The target is a rhodanese-related sulfurtransferase from Aerococcaceae.

Target sequence: MEATISIQELYQKTQEGPLNIIDVRSKEEYGEGHIPGSKNLPLNELPKKYTTLSPHEDYYLVCHSSGRSKRAYQFLSKMNYNVTYATTGVPSWPGSLATD

Starting nanobody binder, numbered sequentially: QVQLQESGGGLVQAGGSLRLSCAASGNISDILFMGWYRQAPGKEREFVASIIFFVFELYADSVKGRFTISRDNAKNTVYLQMNSLKPEDTAVYYCAVETYNESSYGDEPDYWGQGTQVTVSS

All structures and effects on binding here come from computation, not experiment.

Problem: The binder's Asn101, in CDR3, makes no steady target contact. With serine in its place, is the binder predicted to hold on any differently?

Solution: Not really. Serine makes no lasting contact either, and the starting design stays.

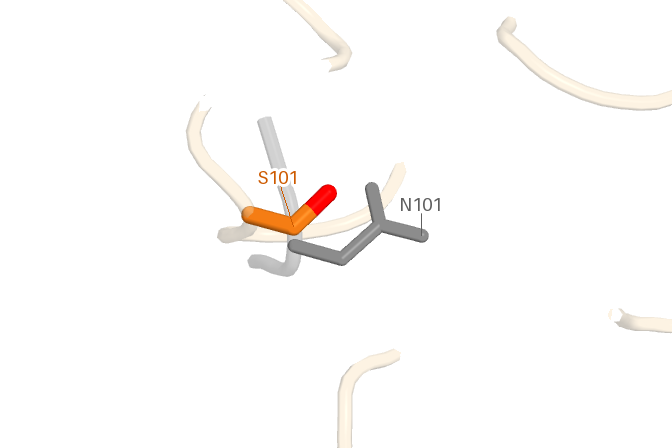
Serine (orange) in place of Asn101 (gray), with no target residue (blue in other close-ups) near enough to draw. Dashes in these pictures mark polar contacts in a single prediction; only those that persist from model to model count as bonds in the text.

Problem: A mutant has leucine in place of Ile52, glutamine of Glu98, asparagine of Tyr100 and glycine of Tyr105. On the target, Ile52 grazes Arg71 and Gln74, Glu98 salt-bridges Arg71, Tyr100 rests on Leu43 and Asn44, and Tyr105 meets His64. Does the modelled complex tighten or loosen?

Solution: Neither, so nothing is kept. The salt bridge goes, while binder Leu52 packs against target Arg71 and binder Tyr37 hydrogen-bonds to it. Gains may offset losses.

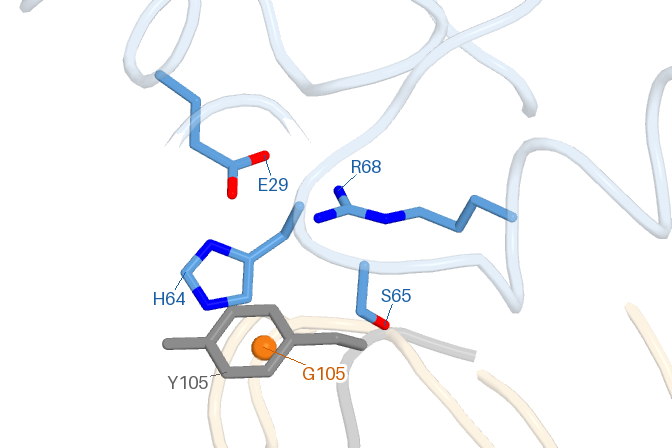
Glycine in place of Tyr105, with target His64 and Arg68.

Problem: Binder Tyr100 lies against target Leu43 and Asn44. What affinity change is expected with aspartate in its place?

Solution: A decrease. The mutant cannot be placed reliably. A short, charged side chain probably covers the target's leucine poorly.

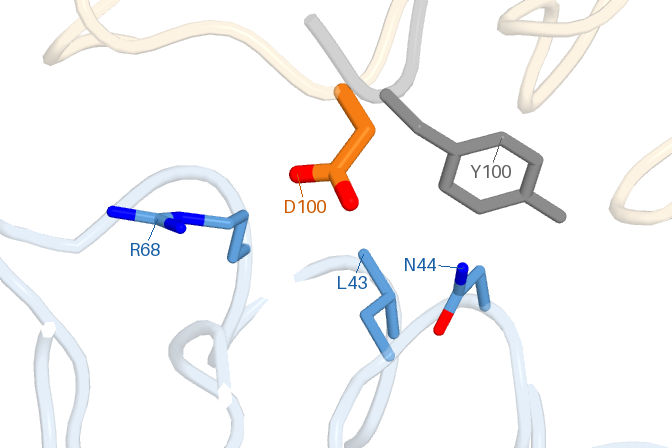
Aspartate in place of Tyr100, with target Leu43 and Asn44.

Problem: Take leucine in place of Ile52, isoleucine of Val55, serine of Asn101 and arginine of Tyr105. Ile52 grazes target Arg71 and Gln74, Tyr105 meets target His64, and the others lack steady contacts. Would this hurt binding?

Solution: No, it is predicted to help, and this becomes the best design so far. Leu52 settles against target Arg71 and Gln74, Ile55 brushes target Phe75, and Ser101 and Arg105 have no steady partner. Closer CDR2 packing may be responsible, though no single substitution can be credited.

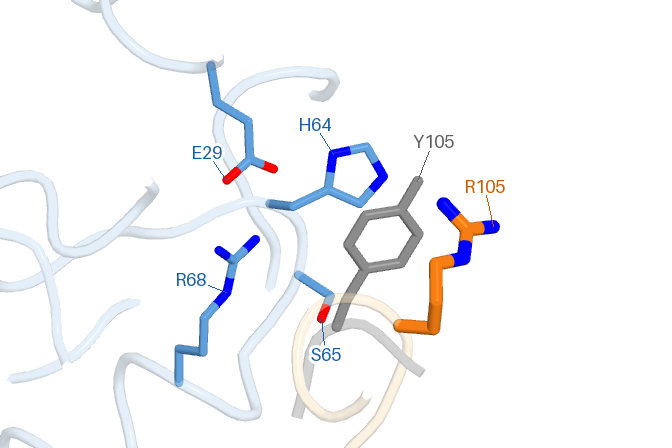
Arginine in place of Tyr105, with target Glu29 and His64.

Problem: Binder Glu102 now has no steady contact. With proline in its place, does the predicted hold change?

Solution: Not appreciably, and proline is not kept. It only skims target Glu29 and Arg68, probably too lightly to matter.

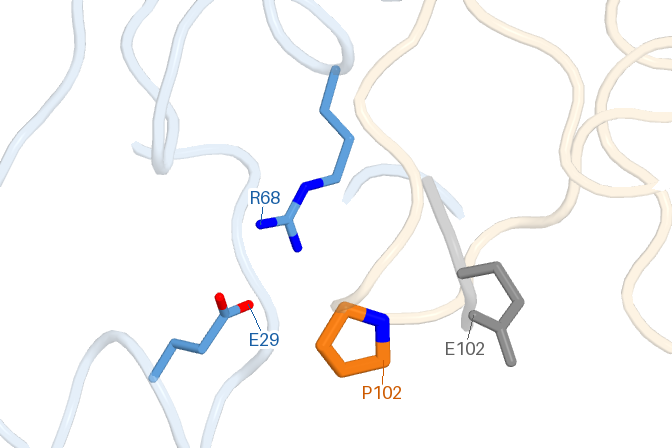
Proline in place of Glu102, superimposed, with target Glu29 and Arg68.

Problem: Binder Leu52 presses on target Arg71 and Gln74, and binder Glu98 salt-bridges that arginine. Do tryptophan in place of Leu52 and tyrosine in place of Glu98 tighten or loosen the modelled complex?

Solution: They loosen it greatly, leaving no dependable arrangement. The large rings may crowd the arginine.

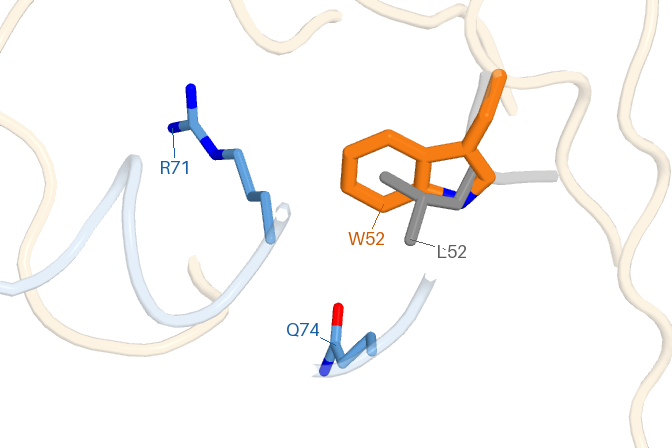
Tryptophan in place of Leu52, with target Arg71 and Gln74.

Problem: Consider methionine in place of Leu52, tyrosine of Phe53, glutamate of Ser104 and lysine of Arg105. On the target, Leu52 meets Arg71 and Gln74, Phe53 covers Leu43, Pro47 and Phe75, and Ser104 grazes Ser65 and Arg68; Arg105 has no steady partner. What is the expected affinity change?

Solution: A decrease, with the new contacts uncertain. Tyrosine's hydroxyl may suit the nonpolar patch poorly, but its effect is not isolated.

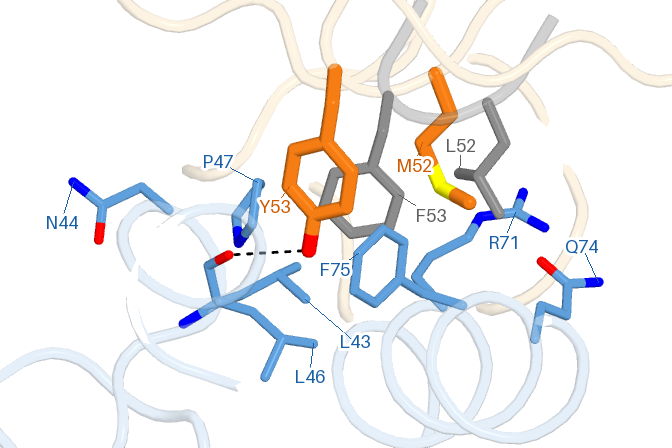
Tyrosine and methionine in place of Phe53 and Leu52, with target Leu43, Arg71 and Phe75.

Problem: Would methionine in place of Tyr100, which rests on target Leu43 and Asn44, hurt how the binder sticks?

Solution: Yes, it is predicted to hurt, and no clear binding geometry emerges. Hydrophobicity alone seems insufficient here; the flat ring may matter.

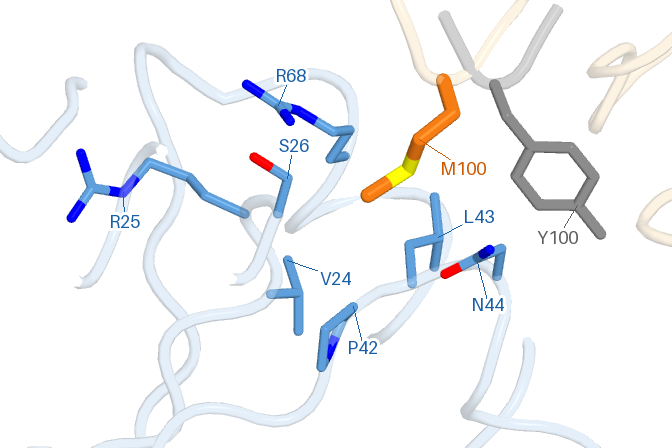
Methionine in place of Tyr100, with target Leu43 and Asn44.

Problem: A mutant has glutamate in place of Leu52, isoleucine of Phe53, tryptophan of Phe56 and threonine of Asp107. On the target, Leu52 meets Arg71 and Gln74, Phe53 covers the nonpolar patch, Phe56 touches Phe75, Lys78 and Met79, and Asp107 hydrogen-bonds to Ser66 and the Gly67 backbone. Does the predicted hold change?

Solution: Yes, it weakens sharply, and the binder's position becomes uncertain. Changing charge and shape at so many contacts plausibly spoils the fit.

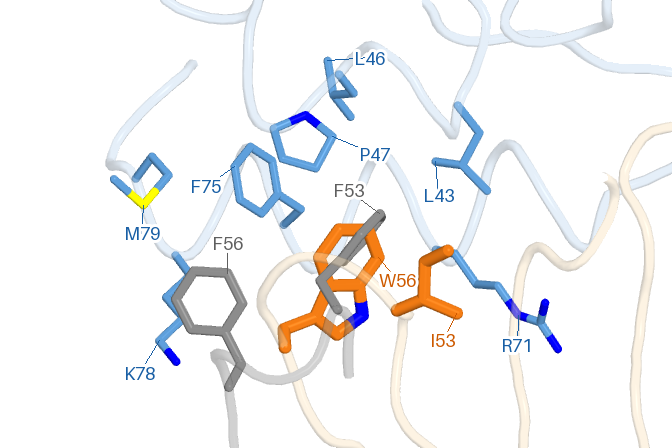
Tryptophan and isoleucine in place of Phe56 and Phe53, with target Pro47, Phe75 and Lys78.

Problem: Binder Phe56 lies against target Phe75, Lys78 and Met79. Does valine in its place tighten or loosen the modelled complex?

Solution: It tightens it greatly, giving the best design so far. Valine still reaches target Phe75 and Lys78. Binder Leu52 and Ile55 now also pack against that phenylalanine, and binder Phe53 reaches target Leu46. The smaller side chain probably lets its neighbours sit closer to the target's helices.

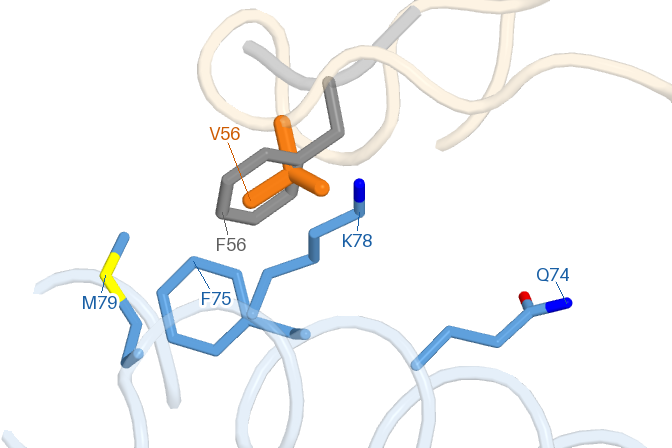
Valine in place of Phe56, with target Phe75, Lys78 and Met79.

Problem: Binder Leu52 touches target Arg71, Gln74 and Phe75, while binder Gly106 skims target Gly67. What affinity change is expected with glutamine in place of Leu52 and serine in place of Gly106?

Solution: A large decrease, without a trustworthy structure. A polar amide may pack poorly where leucine sits, or CDR3 may need glycine's flexibility.

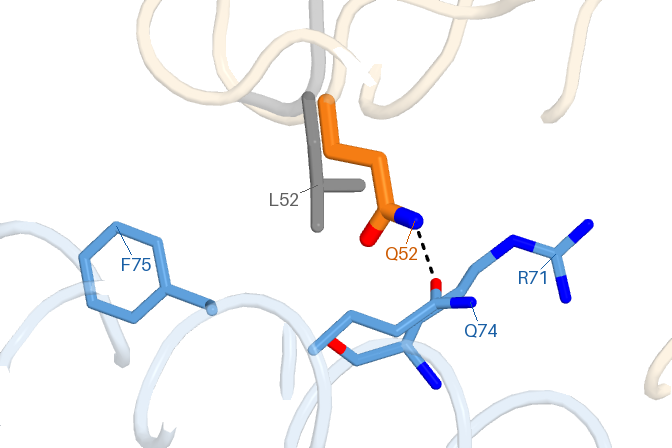
Glutamine in place of Leu52, with target Arg71, Gln74 and Phe75.

Problem: Would valine in place of Ile55, which rests on target Phe75, and aspartate in place of Glu57, which grazes target Lys78, hurt binding?

Solution: Yes, the predicted harm is large. Neither new residue keeps steady contact, and binder Phe53 leaves target Leu46. Each is a carbon shorter, so lost reach is a plausible cause.

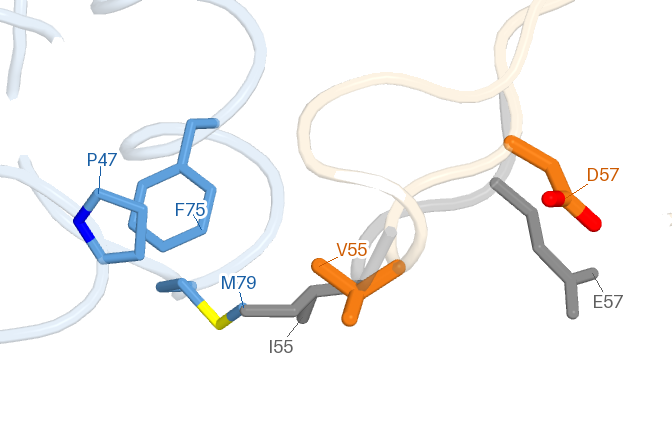
Valine and aspartate in place of Ile55 and Glu57, with target Pro47 and Phe75.

Problem: Binder Tyr100 now leans on target Leu43. With aspartate in its place in this design, does the predicted hold change?

Solution: Yes, it weakens. Aspartate meets target Asn44 instead, and binder Phe53 loses target Leu46. New contacts from binder Glu102 apparently cannot make up for the lost packing.

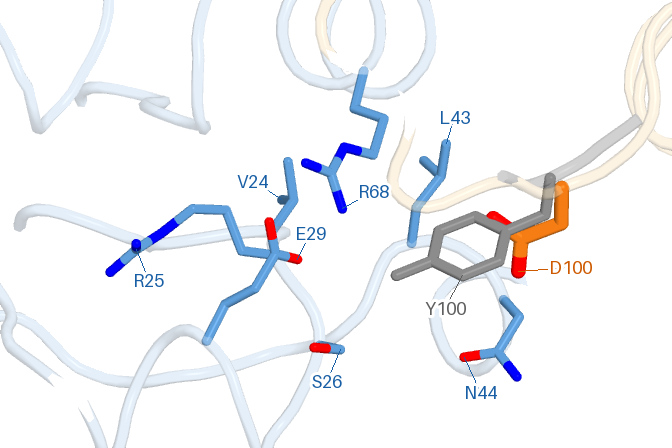
Aspartate in place of Tyr100, with target Leu43, Asn44 and Arg68.

Problem: Take tyrosine in place of Phe33, isoleucine of both Leu52 and Phe53, and phenylalanine of Ile55. Phe33 rests on target Arg71, while the others gather around target Phe75. Does the modelled complex tighten or loosen?

Solution: It loosens greatly, with no reliable placement. These side chains remain largely hydrophobic, which suggests that shape matters too.

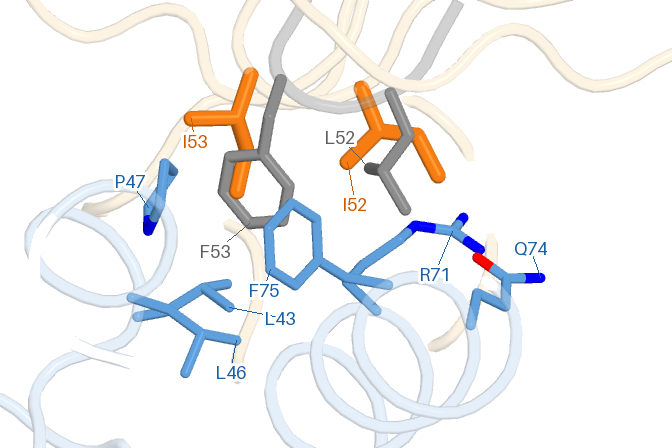
Isoleucines in place of Phe53 and Leu52, with target Leu43, Arg71 and Phe75.

Problem: Binder Glu102 sits near the like-charged target Glu28. Binder Asp107 salt-bridges target Lys70 and makes a backbone hydrogen bond with target Arg71. What affinity change is expected with tyrosine in place of Glu102 and asparagine in place of Asp107?

Solution: An increase, making this the best design so far. Tyr102 has no steady contact, while Asn107 hydrogen-bonds to the target's Gly67 backbone and packs against Gly67 and Arg71. Reduced repulsion, the amide's fit, or both may outweigh the lost salt bridge.

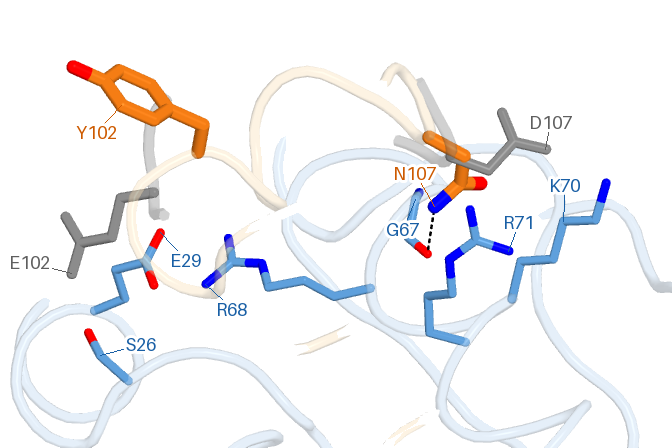
Asparagine and tyrosine in place of Asp107 and Glu102, with target Gly67, Lys70 and Arg71.

Problem: Would tyrosine in place of Glu98, which salt-bridges target Arg71, hurt binding?

Solution: Yes, severely in the model. Tyrosine hydrogen-bonds to and lies against the arginine, but binder Ile55 loses its packing with target Phe75, and binder Asn107 with target Gly67. Since glutamine here is tolerated in an earlier combination, bulk may matter alongside the lost charge.

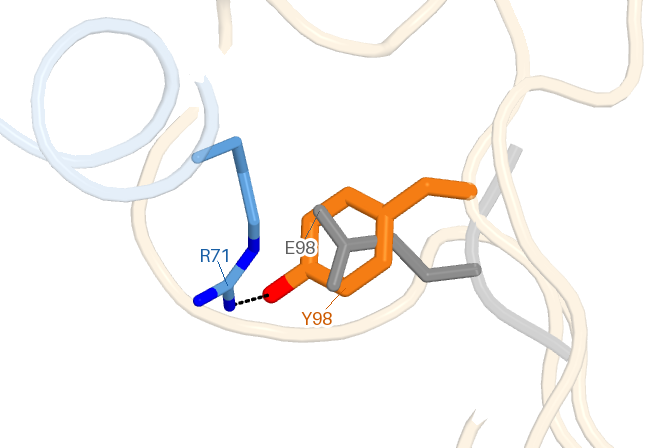
Tyrosine in place of Glu98, with target Arg71.

Problem: Binder Ser103 lightly touches target Leu43, Gly67 and Arg68. With aspartate in its place, does the predicted hold change?

Solution: Yes, it weakens. Aspartate finds no steady partner, and binder Asn107 trades its hydrogen bond to target Gly67 for one to target Arg71, suggesting a shifted loop.

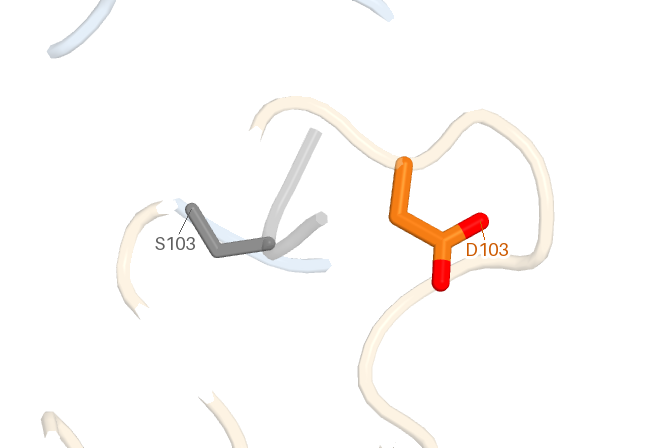
Aspartate in place of Ser103, superimposed, with no target residue near enough to draw.

Problem: Consider alanine in place of Leu52, valine of Phe53, and glycine of both Leu58 and Ser104. The first two pack around target Phe75; Leu58 grazes target Gln74 and Lys78, and Ser104 target Ser65 and Arg68. Does the modelled complex tighten or loosen?

Solution: It loosens greatly, and the contacts cannot be read with confidence. The smaller side chains probably remove too much packing surface.

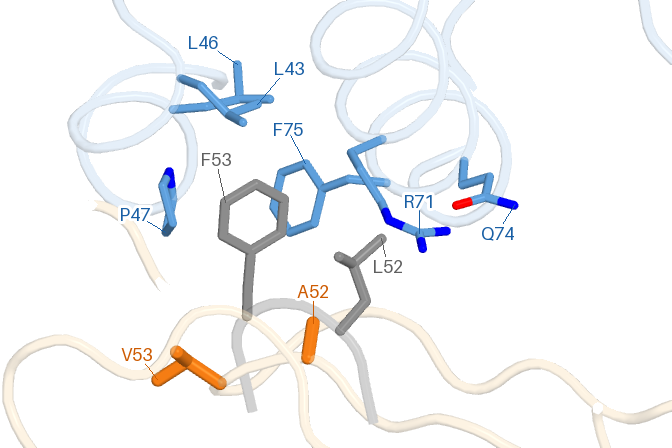
Valine and alanine in place of Phe53 and Leu52, overlaid on the earlier pose, with target Leu43, Arg71 and Phe75.

Problem: A mutant has leucine in place of Phe53, arginine of Ile55, phenylalanine of Leu58 and glycine of Ser104. On the target, Phe53 covers Leu43, Leu46, Pro47 and Phe75, Ile55 meets Phe75, and the others touch only lightly. What is the expected affinity change?

Solution: A large decrease. Arg55 hydrogen-bonds to target Tyr50 and the Pro47 backbone, and Phe58 meets target Gln74 and Lys78. However, Leu53 misses target Leu43 and Leu46, and binder Asn107 loses target Gly67 and Arg71. Those losses probably outweigh the gains.

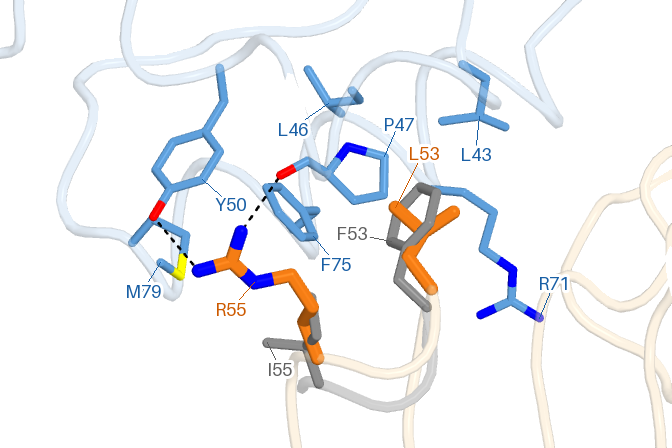
Leucine and arginine in place of Phe53 and Ile55, with target Pro47, Tyr50 and Phe75.

The best design overall, predicted to bind far better than the start, carries Leu52, Ile55, Val56, Ser101, Tyr102, Arg105 and Asn107: QVQLQESGGGLVQAGGSLRLSCAASGNISDILFMGWYRQAPGKEREFVASILFFIVELYADSVKGRFTISRDNAKNTVYLQMNSLKPEDTAVYYCAVETYSYSSRGNEPDYWGQGTQVTVSS

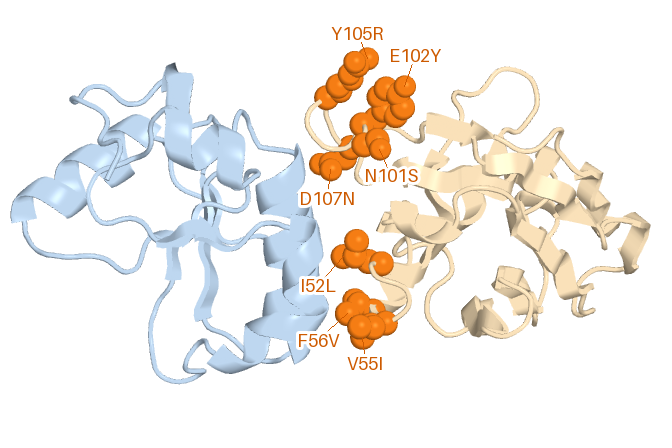
The final complex, target pale blue and binder pale orange, with substituted side chains as orange spheres.

The predictions favor a closely fitted, nonpolar CDR2: Phe53 over target Leu43, Leu46, Pro47 and Phe75, with Leu52, Ile55 and a compact Val56 around that same target phenylalanine. Valine at 56 is the clearest single gain. They also favor surrounding target Arg71 with packing from binder Leu32 and Phe33 and a salt bridge from Glu98. Elsewhere in CDR3 they favor aromatic Tyr100 against target Leu43 and Asn44 and, as a pair, uncharged Tyr102 with Asn107 bonding to the target's Gly67 backbone.

They disfavor a bulky ring at binder position 56 or 98, aspartate or methionine at 100, and aspartate at 103. Mutants that replace Phe53, or make position 52 polar, tiny or very large, also fare poorly, though always alongside other substitutions.